Review of a minibinder against a bacterial DOMON-like domain-containing protein

Target sequence: MNVLSFSLQPFQGEEPGGDLKIEGTIGRRSDTLSIGYALLGNLSELALPAPAESPGRKDRLWEGTCLEFFLGIQNSGRYWEFNLSPAGHWNVYRFASYRKEMREEPAFASLPSRVRMEPGALRLSLDLGLGKIIPTGRAIEVAVGAVIRTVTGKTNHWALVHPGPRPDFHRRDGFTLSIPAG

Starting binder, 70 residues: QFDFEFDEDSDFFEDDAVFEQVLELAAEMGFSEEELEQFRGWFYRAKNHITDKKELNREVEKRLEEYENQ

Predicted starting complex, target first:
Amino acid sequence: MNVLSFSLQPFQGEEPGGDLKIEGTIGRRSDTLSIGYALLGNLSELALPAPAESPGRKDRLWEGTCLEFFLGIQNSGRYWEFNLSPAGHWNVYRFASYRKEMREEPAFASLPSRVRMEPGALRLSLDLGLGKIIPTGRAIEVAVGAVIRTVTGKTNHWALVHPGPRPDFHRRDGFTLSIPAG
Amino acid sequence: QFDFEFDEDSDFFEDDAVFEQVLELAAEMGFSEEELEQFRGWFYRAKNHITDKKELNREVEKRLEEYENQ
């Protein structure tokens, strides 16, 4: 399994506090994608929801702290947005092209993640069966992002890169991780 | 009472300069500096995730109305 490491960058002009770093790994073995995030720093400054008793599909998770990744099919405008709450809630949206024809992706009935809180670190990981949405033998391009809310109500957008003049996780030129067919 | 009415085809919130004018108006409505920062943060989250311009305009209007009804 080839594993890529990544570090997210805060959007310039949003003043993220303290020493927060957002790092992670992503890898593909056959039909399974594994992604993990680590939020490192003074977590008491972050608005982090408590674990949900019944995690489920929820809309607009981005109104709070939300970890995100996007999967695009190589040589295609088609992509998916995955939203993950530290509370365990999730959603998946599909798009025909840049911000077009957004719909909830019905292929997933659940998207369980593992969340672990430690001093100075929050870790979230999940395994995803790509066969539900990615045709066999297709390489993918990946964007990774996060919306971080602070306890004081500030918002910080984090991504692999910020190619435009404002936060825009959907820009295909931000899908900078390439993962070959399993 | 302050009423915002937006043309549903408006590009009003696609231009950051136009949005800054909305923030100035919100300050005149009585938003504190903390409320303005929260509104700005919310707007950029919404713009990053809401893909339909008419929906974004409606959500901005709804959020301002919610402030008036506190």

The site on this DOMON-like protein combines Trp62, on a helix, with strand residues such as Glu68 and Thr155 and loops carrying Arg60, Arg99 and Arg166. The binder meets it mainly through helix 2 and the following loop, while acidic residues on helices 1 and 3 pair with target arginines. All structures and binding effects here are model predictions, and experiments might show otherwise. Each candidate is built on the best design so far, the incumbent, and its edits carry forward only if it takes that place.

1. Ile50, in the binder loop after helix 2, rests against target Trp62 and is changed to Trp. Bearing this substitution, the binder is predicted to bind far less strongly than the starting design. The model cannot place it reliably, so there are no new contacts to read. A second indole may be too bulky beside Trp62.

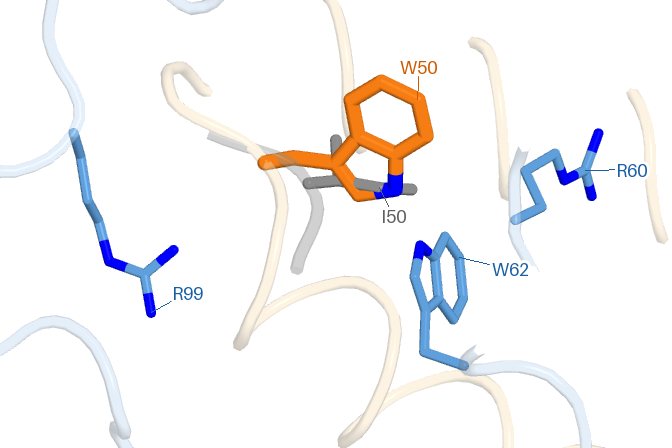
Ile50 to Trp, with the old side chain in gray, the new one in orange and target Arg60, Trp62 and Arg99 in blue. These views use one predicted model apiece and draw its polar contacts as dashes; the text counts only contacts that most of the models share.

2. The edit is Arg45 to Ser, in helix 2. The arginine lies against target Trp62, Val147, Arg149 and Thr155, hydrogen bonding to Thr155 and the backbone of Trp62 and Glu63. Given this edit, the model expects greatly improved binding, and the candidate becomes the incumbent. Ser45 touches target Trp62 and His157, and its backbone hydrogen bonds to the latter. Elsewhere, binder Glu37 gains a salt bridge with target Lys154, and binder Tyr44 meets target Arg166. Removing a long, positive side chain from beside target Arg149 probably relieves repulsion and lets the helix settle.

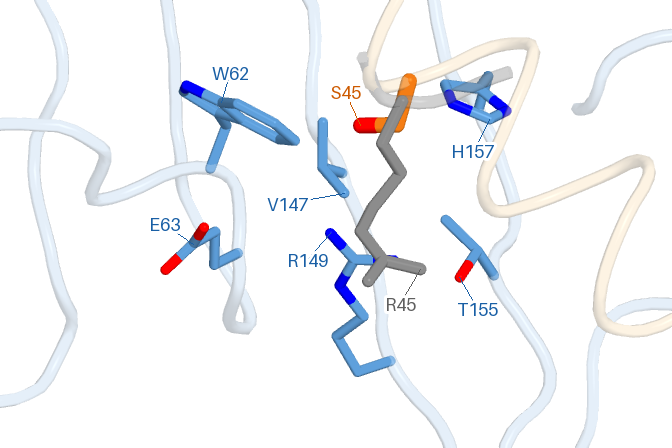
Arg45 to Ser, among target Trp62, Val147, Arg149, Thr155 and His157.

3. This candidate pairs Phe13 to Glu in helix 1 with Lys47 to Asp in helix 2. Phe13 grazes target Arg99 and Arg166, and the Lys47 backbone hydrogen bonds to that same Arg99. Against the target, the variant is predicted to perform far worse than the incumbent. No dependable binding pose emerges. Acids might seem suited to these arginines, but the contacts neither explain the loss nor assign it to one edit.

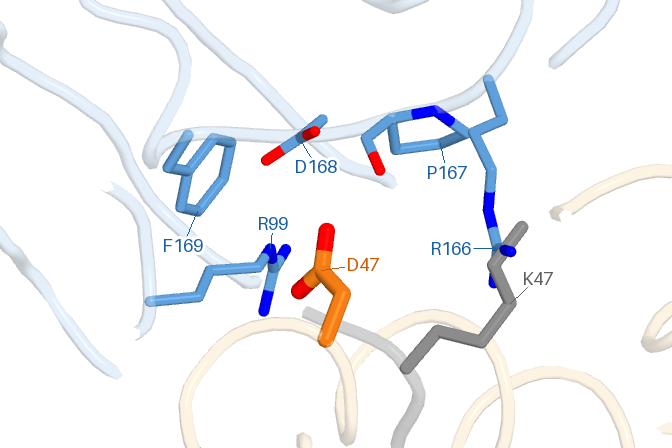
Lys47 to Asp, with target Arg99, Arg166, Pro167, Asp168 and Phe169.

4. His49 to Arg and Ile50 to Gln alter the end of helix 2 and the adjoining loop. Both old residues contact target Trp62, and the histidine hydrogen bonds to target Glu68. Bearing both substitutions, the binder is expected to bind much less strongly. Its position on the target becomes uncertain. Arginine may be too long for the histidine's place, and glutamine may be too polar to replace isoleucine, but their effects cannot be separated.

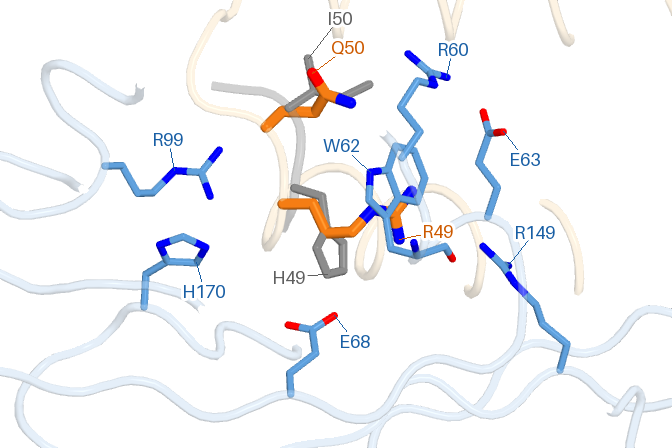
His49 to Arg and Ile50 to Gln, laid onto the earlier design's pose near target Trp62, Glu68 and Arg99.

5. Ala46, in helix 2, touches target Trp62 and is changed to Met. Given this edit, the model expects essentially unaltered binding, so the incumbent stays. Met46 keeps the Trp62 contact. Binder Lys47 gains contact with target Arg166, while binder Ser45 loses its packing against target Trp62 and His157. The longer side chain seems to fit, with gains and losses offsetting each other.

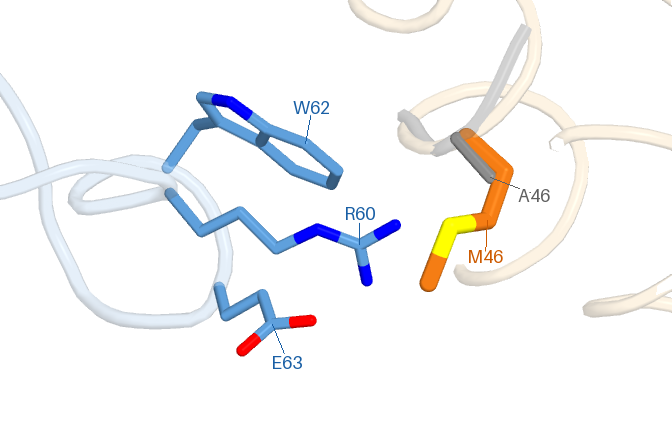
Ala46 to Met, beside target Arg60, Trp62 and Glu63.

6. Ala46 to Leu replaces the same small neighbor of target Trp62 with a branched side chain. Against the target, this variant is computed to perform on par with the incumbent and is not kept. Leu46 also reaches only Trp62, suggesting that extra hydrophobic bulk finds little more to cover here.

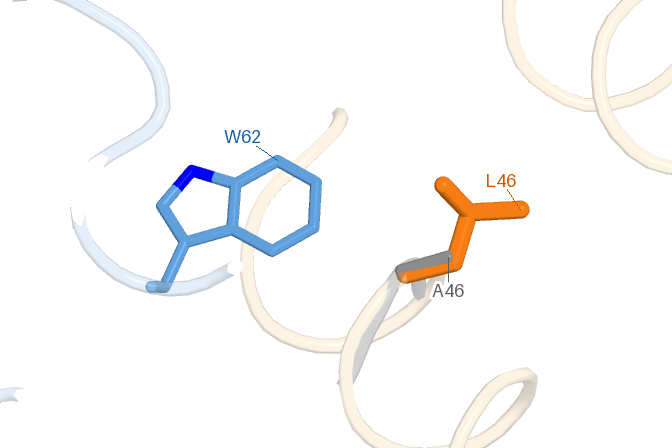
Ala46 to Leu, beside target Trp62.

7. His49 to Tyr changes the binder residue that leans on target Trp62 and hydrogen bonds to target Glu68. Bearing this substitution, the binder is predicted to bind far less strongly. The model finds no convincing placement for it. Tyrosine is aromatic and can donate a hydrogen bond, but its donor sits farther from the backbone. Like arginine, it may overshoot a spot that suits the compact imidazole.

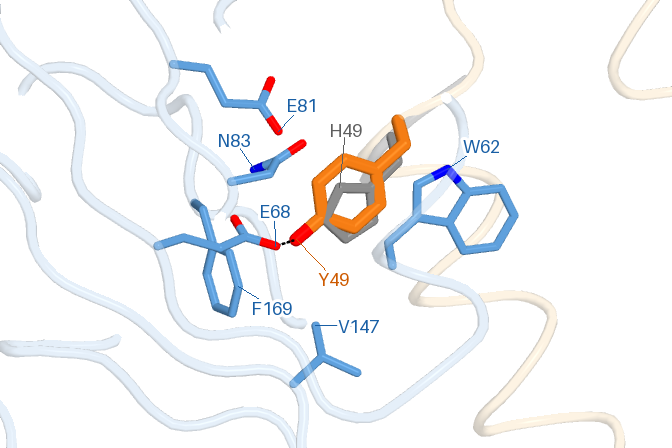
His49 to Tyr, among target Trp62, Glu68, Glu81 and Phe169.

8. The edits are Phe13 to His and Lys47 to Ser. The phenylalanine brushes target Arg99 and Arg166, and the lysine bonds to Arg99 through its backbone. Given both edits, the model expects improved binding, and this candidate becomes the incumbent. His13 only skims target Arg166, as Ser47 does target Arg99. Their neighbors gain more: binder Phe12 now lies against Arg99 and makes a backbone hydrogen bond to Arg166, and binder Asn48 adds a hydrogen bond to Arg99. Removing a positive charge near these arginines may help, though neither edit can be credited alone.

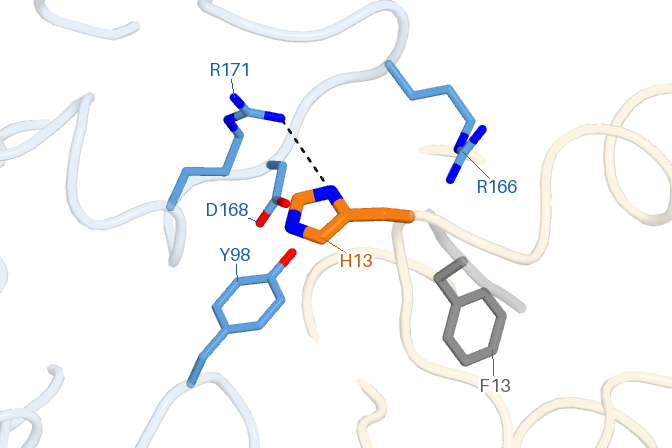
Phe13 to His, with the old binder laid onto the new pose near target Tyr98, Arg166, Asp168 and Arg171.

9. Glu37 to Asp and Gly41 to Ala both fall in helix 2. The glutamate forms a salt bridge with target Lys154, close to target Glu15, and the glycine lightly touches target Thr155 and His157. Against the target, the variant is predicted to perform worse than the incumbent. Asp37 holds no lasting contact, while Ala41 presses on Thr155. The shorter acid probably cannot reach Lys154, and the added methyl may also crowd the helix.

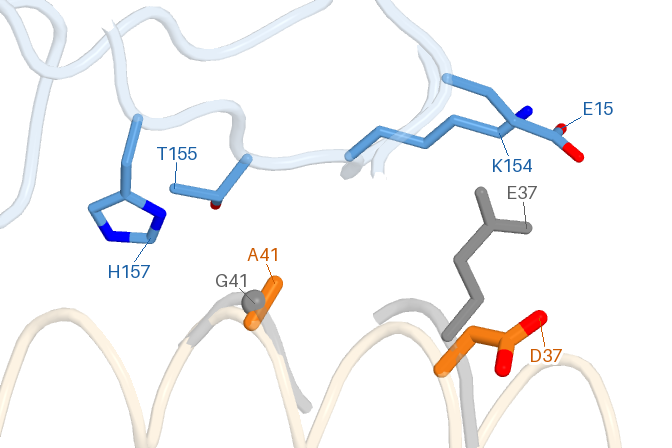
Glu37 to Asp and Gly41 to Ala, with target Glu15, Lys154, Thr155 and His157.

10. This candidate combines Asp15 to Glu in helix 1 with Asn48 to Tyr in helix 2. Asp15 hardly reaches target Arg166, whereas Asn48 hydrogen bonds with target Arg99, Phe169 and His170. Bearing these substitutions, the binder is expected to bind less strongly. Glu15 grazes target Arg99. Tyr48 spreads over target Arg99, His157 and Pro167 through His170, but keeps only its backbone hydrogen bond to Arg99. Binder Phe12 also loses contacts. Broader packing apparently fails to repay these losses, although Glu15 may contribute.

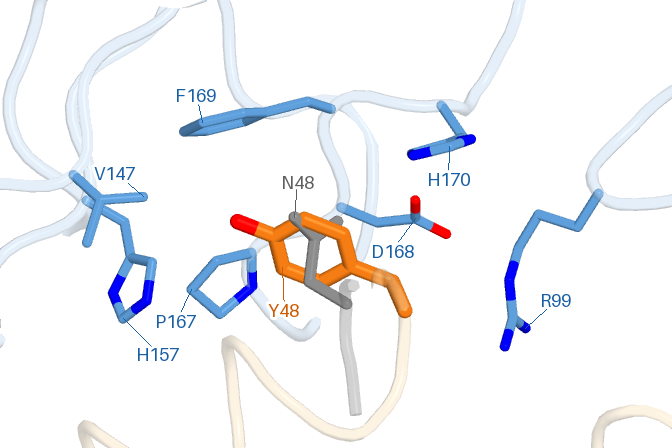
Asn48 to Tyr, among target Arg99, His157, Pro167, Phe169 and His170.

11. The edits are Phe12 to Trp and His49 to Asn. Phe12, in helix 1, nestles among target Tyr98, Arg99, Arg166 and Asp168, and His49 links target Trp62 and Glu68. Given this pair, the model expects greatly diminished binding. Trp12 retains only a faint touch on Arg166, and Asn49 stays against Trp62 without bonding to Glu68. The indole may be too large and the amide too short, so either could contribute.

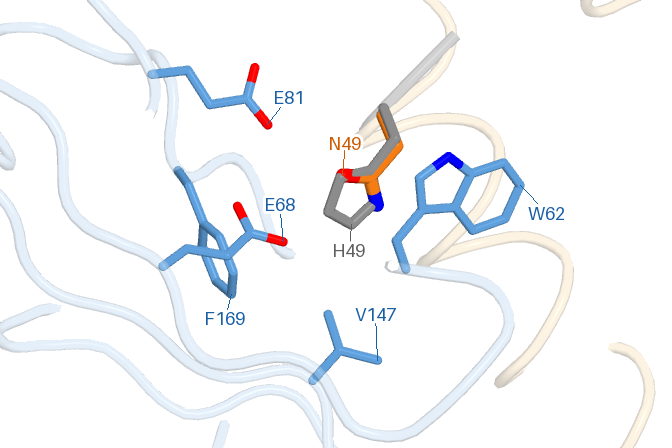
His49 to Asn, among target Trp62, Glu68, Glu81, Val147 and Phe169.

12. His13 to Glu accompanies Ala46 to Leu. The histidine skims target Arg166, and the alanine contacts target Trp62. Against the target, the variant is modelled as on par with the incumbent, which stays. Glu13 has no stable partner, and Leu46 remains on Trp62. Binder Tyr44 and Ser47 gain hydrogen bonds to Arg166 as binder Phe12 loses its own. Tolerance of Glu13 suggests that Asp47 is the greater problem in candidate 3, although the backgrounds differ.

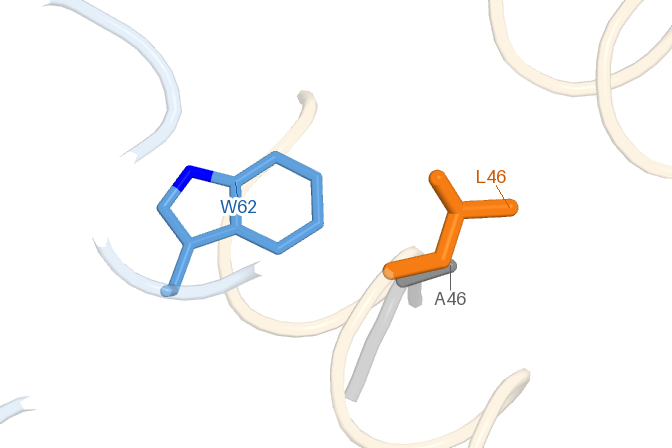
Ala46 to Leu, next to target Trp62.

13. Phe12 to Trp is paired with Glu37 to Gln. The phenylalanine sits between the target loops carrying Arg99 and Arg166, and the glutamate pairs with target Lys154. Bearing both substitutions, the binder is predicted to bind less strongly. Trp12 keeps only the backbone hydrogen bond to Arg166, and neutral Gln37 touches Lys154 without a salt bridge. Lost ring packing and lost charge pairing are both plausible causes.

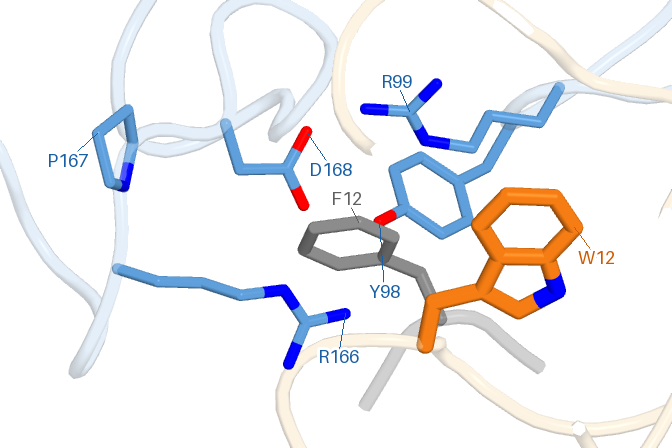
Phe12 to Trp, with target Tyr98, Arg99, Arg166, Pro167 and Asp168.

14. The edits are Phe19 to Glu in helix 1 and Gly41 to Tyr in helix 2. Phe19 lies along target Arg166, and Gly41 just meets target Thr155 and His157. Given these edits, the model expects sharply diminished binding. Glu19 forms a salt bridge with Arg166 and Tyr41 contacts target Lys154 and Thr155, yet binder Phe12 comes away from target Tyr98, Arg99 and Asp168. Either edit may shift the binder enough to cost more than the new contacts provide.

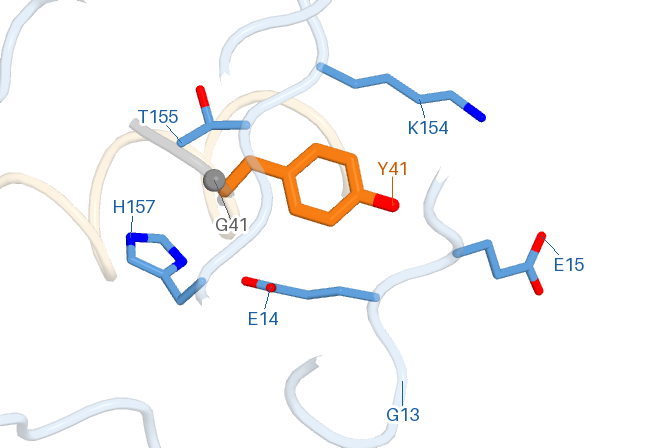
Gly41 to Tyr, near target Glu15, Lys154, Thr155 and His157.

15. Phe12 to Trp is made alone, replacing the ring that contacts target Tyr98, Arg99, Arg166 and Asp168. Against the target, this variant is predicted to perform worse than the incumbent. Trp12 merely brushes Arg166, and binder His13 picks up contacts with Arg99 and Arg166. The larger ring probably fits poorly between the loops. This edit could account for the decline in candidate 13, while the steeper fall in candidate 11 points to an added cost from Asn49.

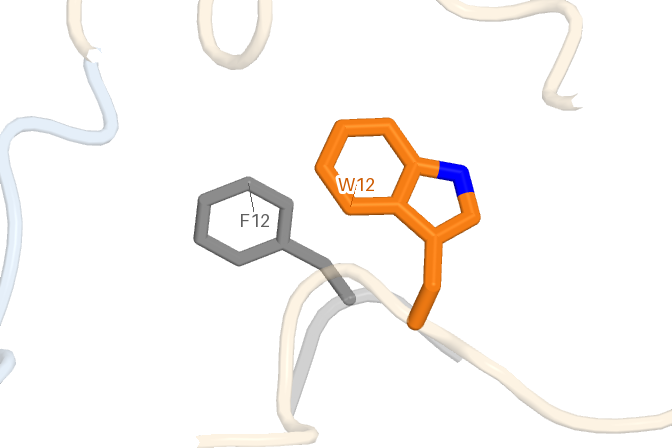
Phe12 to Trp, with the old binder laid onto the new pose and no target residue close enough to draw.

16. Ser45, which touches target His157 and bonds to it through the binder backbone, is changed to Asn. Bearing this substitution, the binder is expected to bind with about unchanged strength, and serine stays. Asn45 contacts target Val147, Thr155 and His157, hydrogen bonding to His157 and the backbone of target Trp62, while binder Ala46 loses its Trp62 contact. Since serine and asparagine fare alike, the likely requirement is a modest, uncharged side chain.

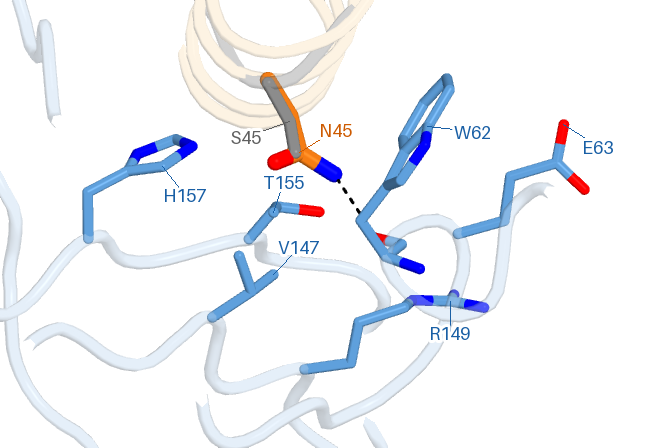
Ser45 to Asn, among target Trp62, Val147, Arg149, Thr155 and His157.

The best design overall is candidate 8, carrying Phe13 to His, Arg45 to Ser and Lys47 to Ser. It is predicted to bind far better than the start, and its interface is modelled with confidence.

Final binder: QFDFEFDEDSDFHEDDAVFEQVLELAAEMGFSEEELEQFRGWFYSASNHITDKKELNREVEKRLEEYENQ

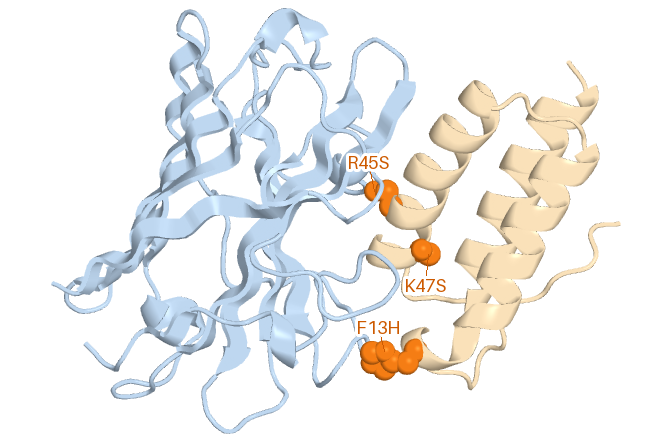
The whole final complex, with the target in pale blue, the binder in pale orange and side chains that differ from the start as orange spheres.

The predictions favor a binder anchored around the end of helix 2. There, His49 links target Trp62 and Glu68, a medium-sized hydrophobic Ile50 rests on Trp62, and a compact, polar Asn48 bonds to the target's Arg99 and Phe169 loops. On helix 1, position 12 favors phenylalanine between target Arg99 and Arg166. Position 45 favors serine or asparagine over arginine, while position 46 accepts alanine, methionine or leucine. His13 and Ser47 are favored as a pair. Around the edge, binder Asp11, Asp16 and Glu37 form modelled salt bridges with target Lys100, Arg166 and Lys154 respectively, as binder Glu55 and Glu59 do with target Arg60, though none is tested alone.

The predictions argue against a positive charge beside target Arg149, tryptophan at binder positions 12 or 50, and replacing His49. On the weaker evidence of paired edits, they also disfavor aspartate at 37 or 47, glutamate at 19, tyrosine at 48 and enlarging Gly41. Added contacts offer no predicted benefit when they come at the expense of those made by binder Phe12 or His49.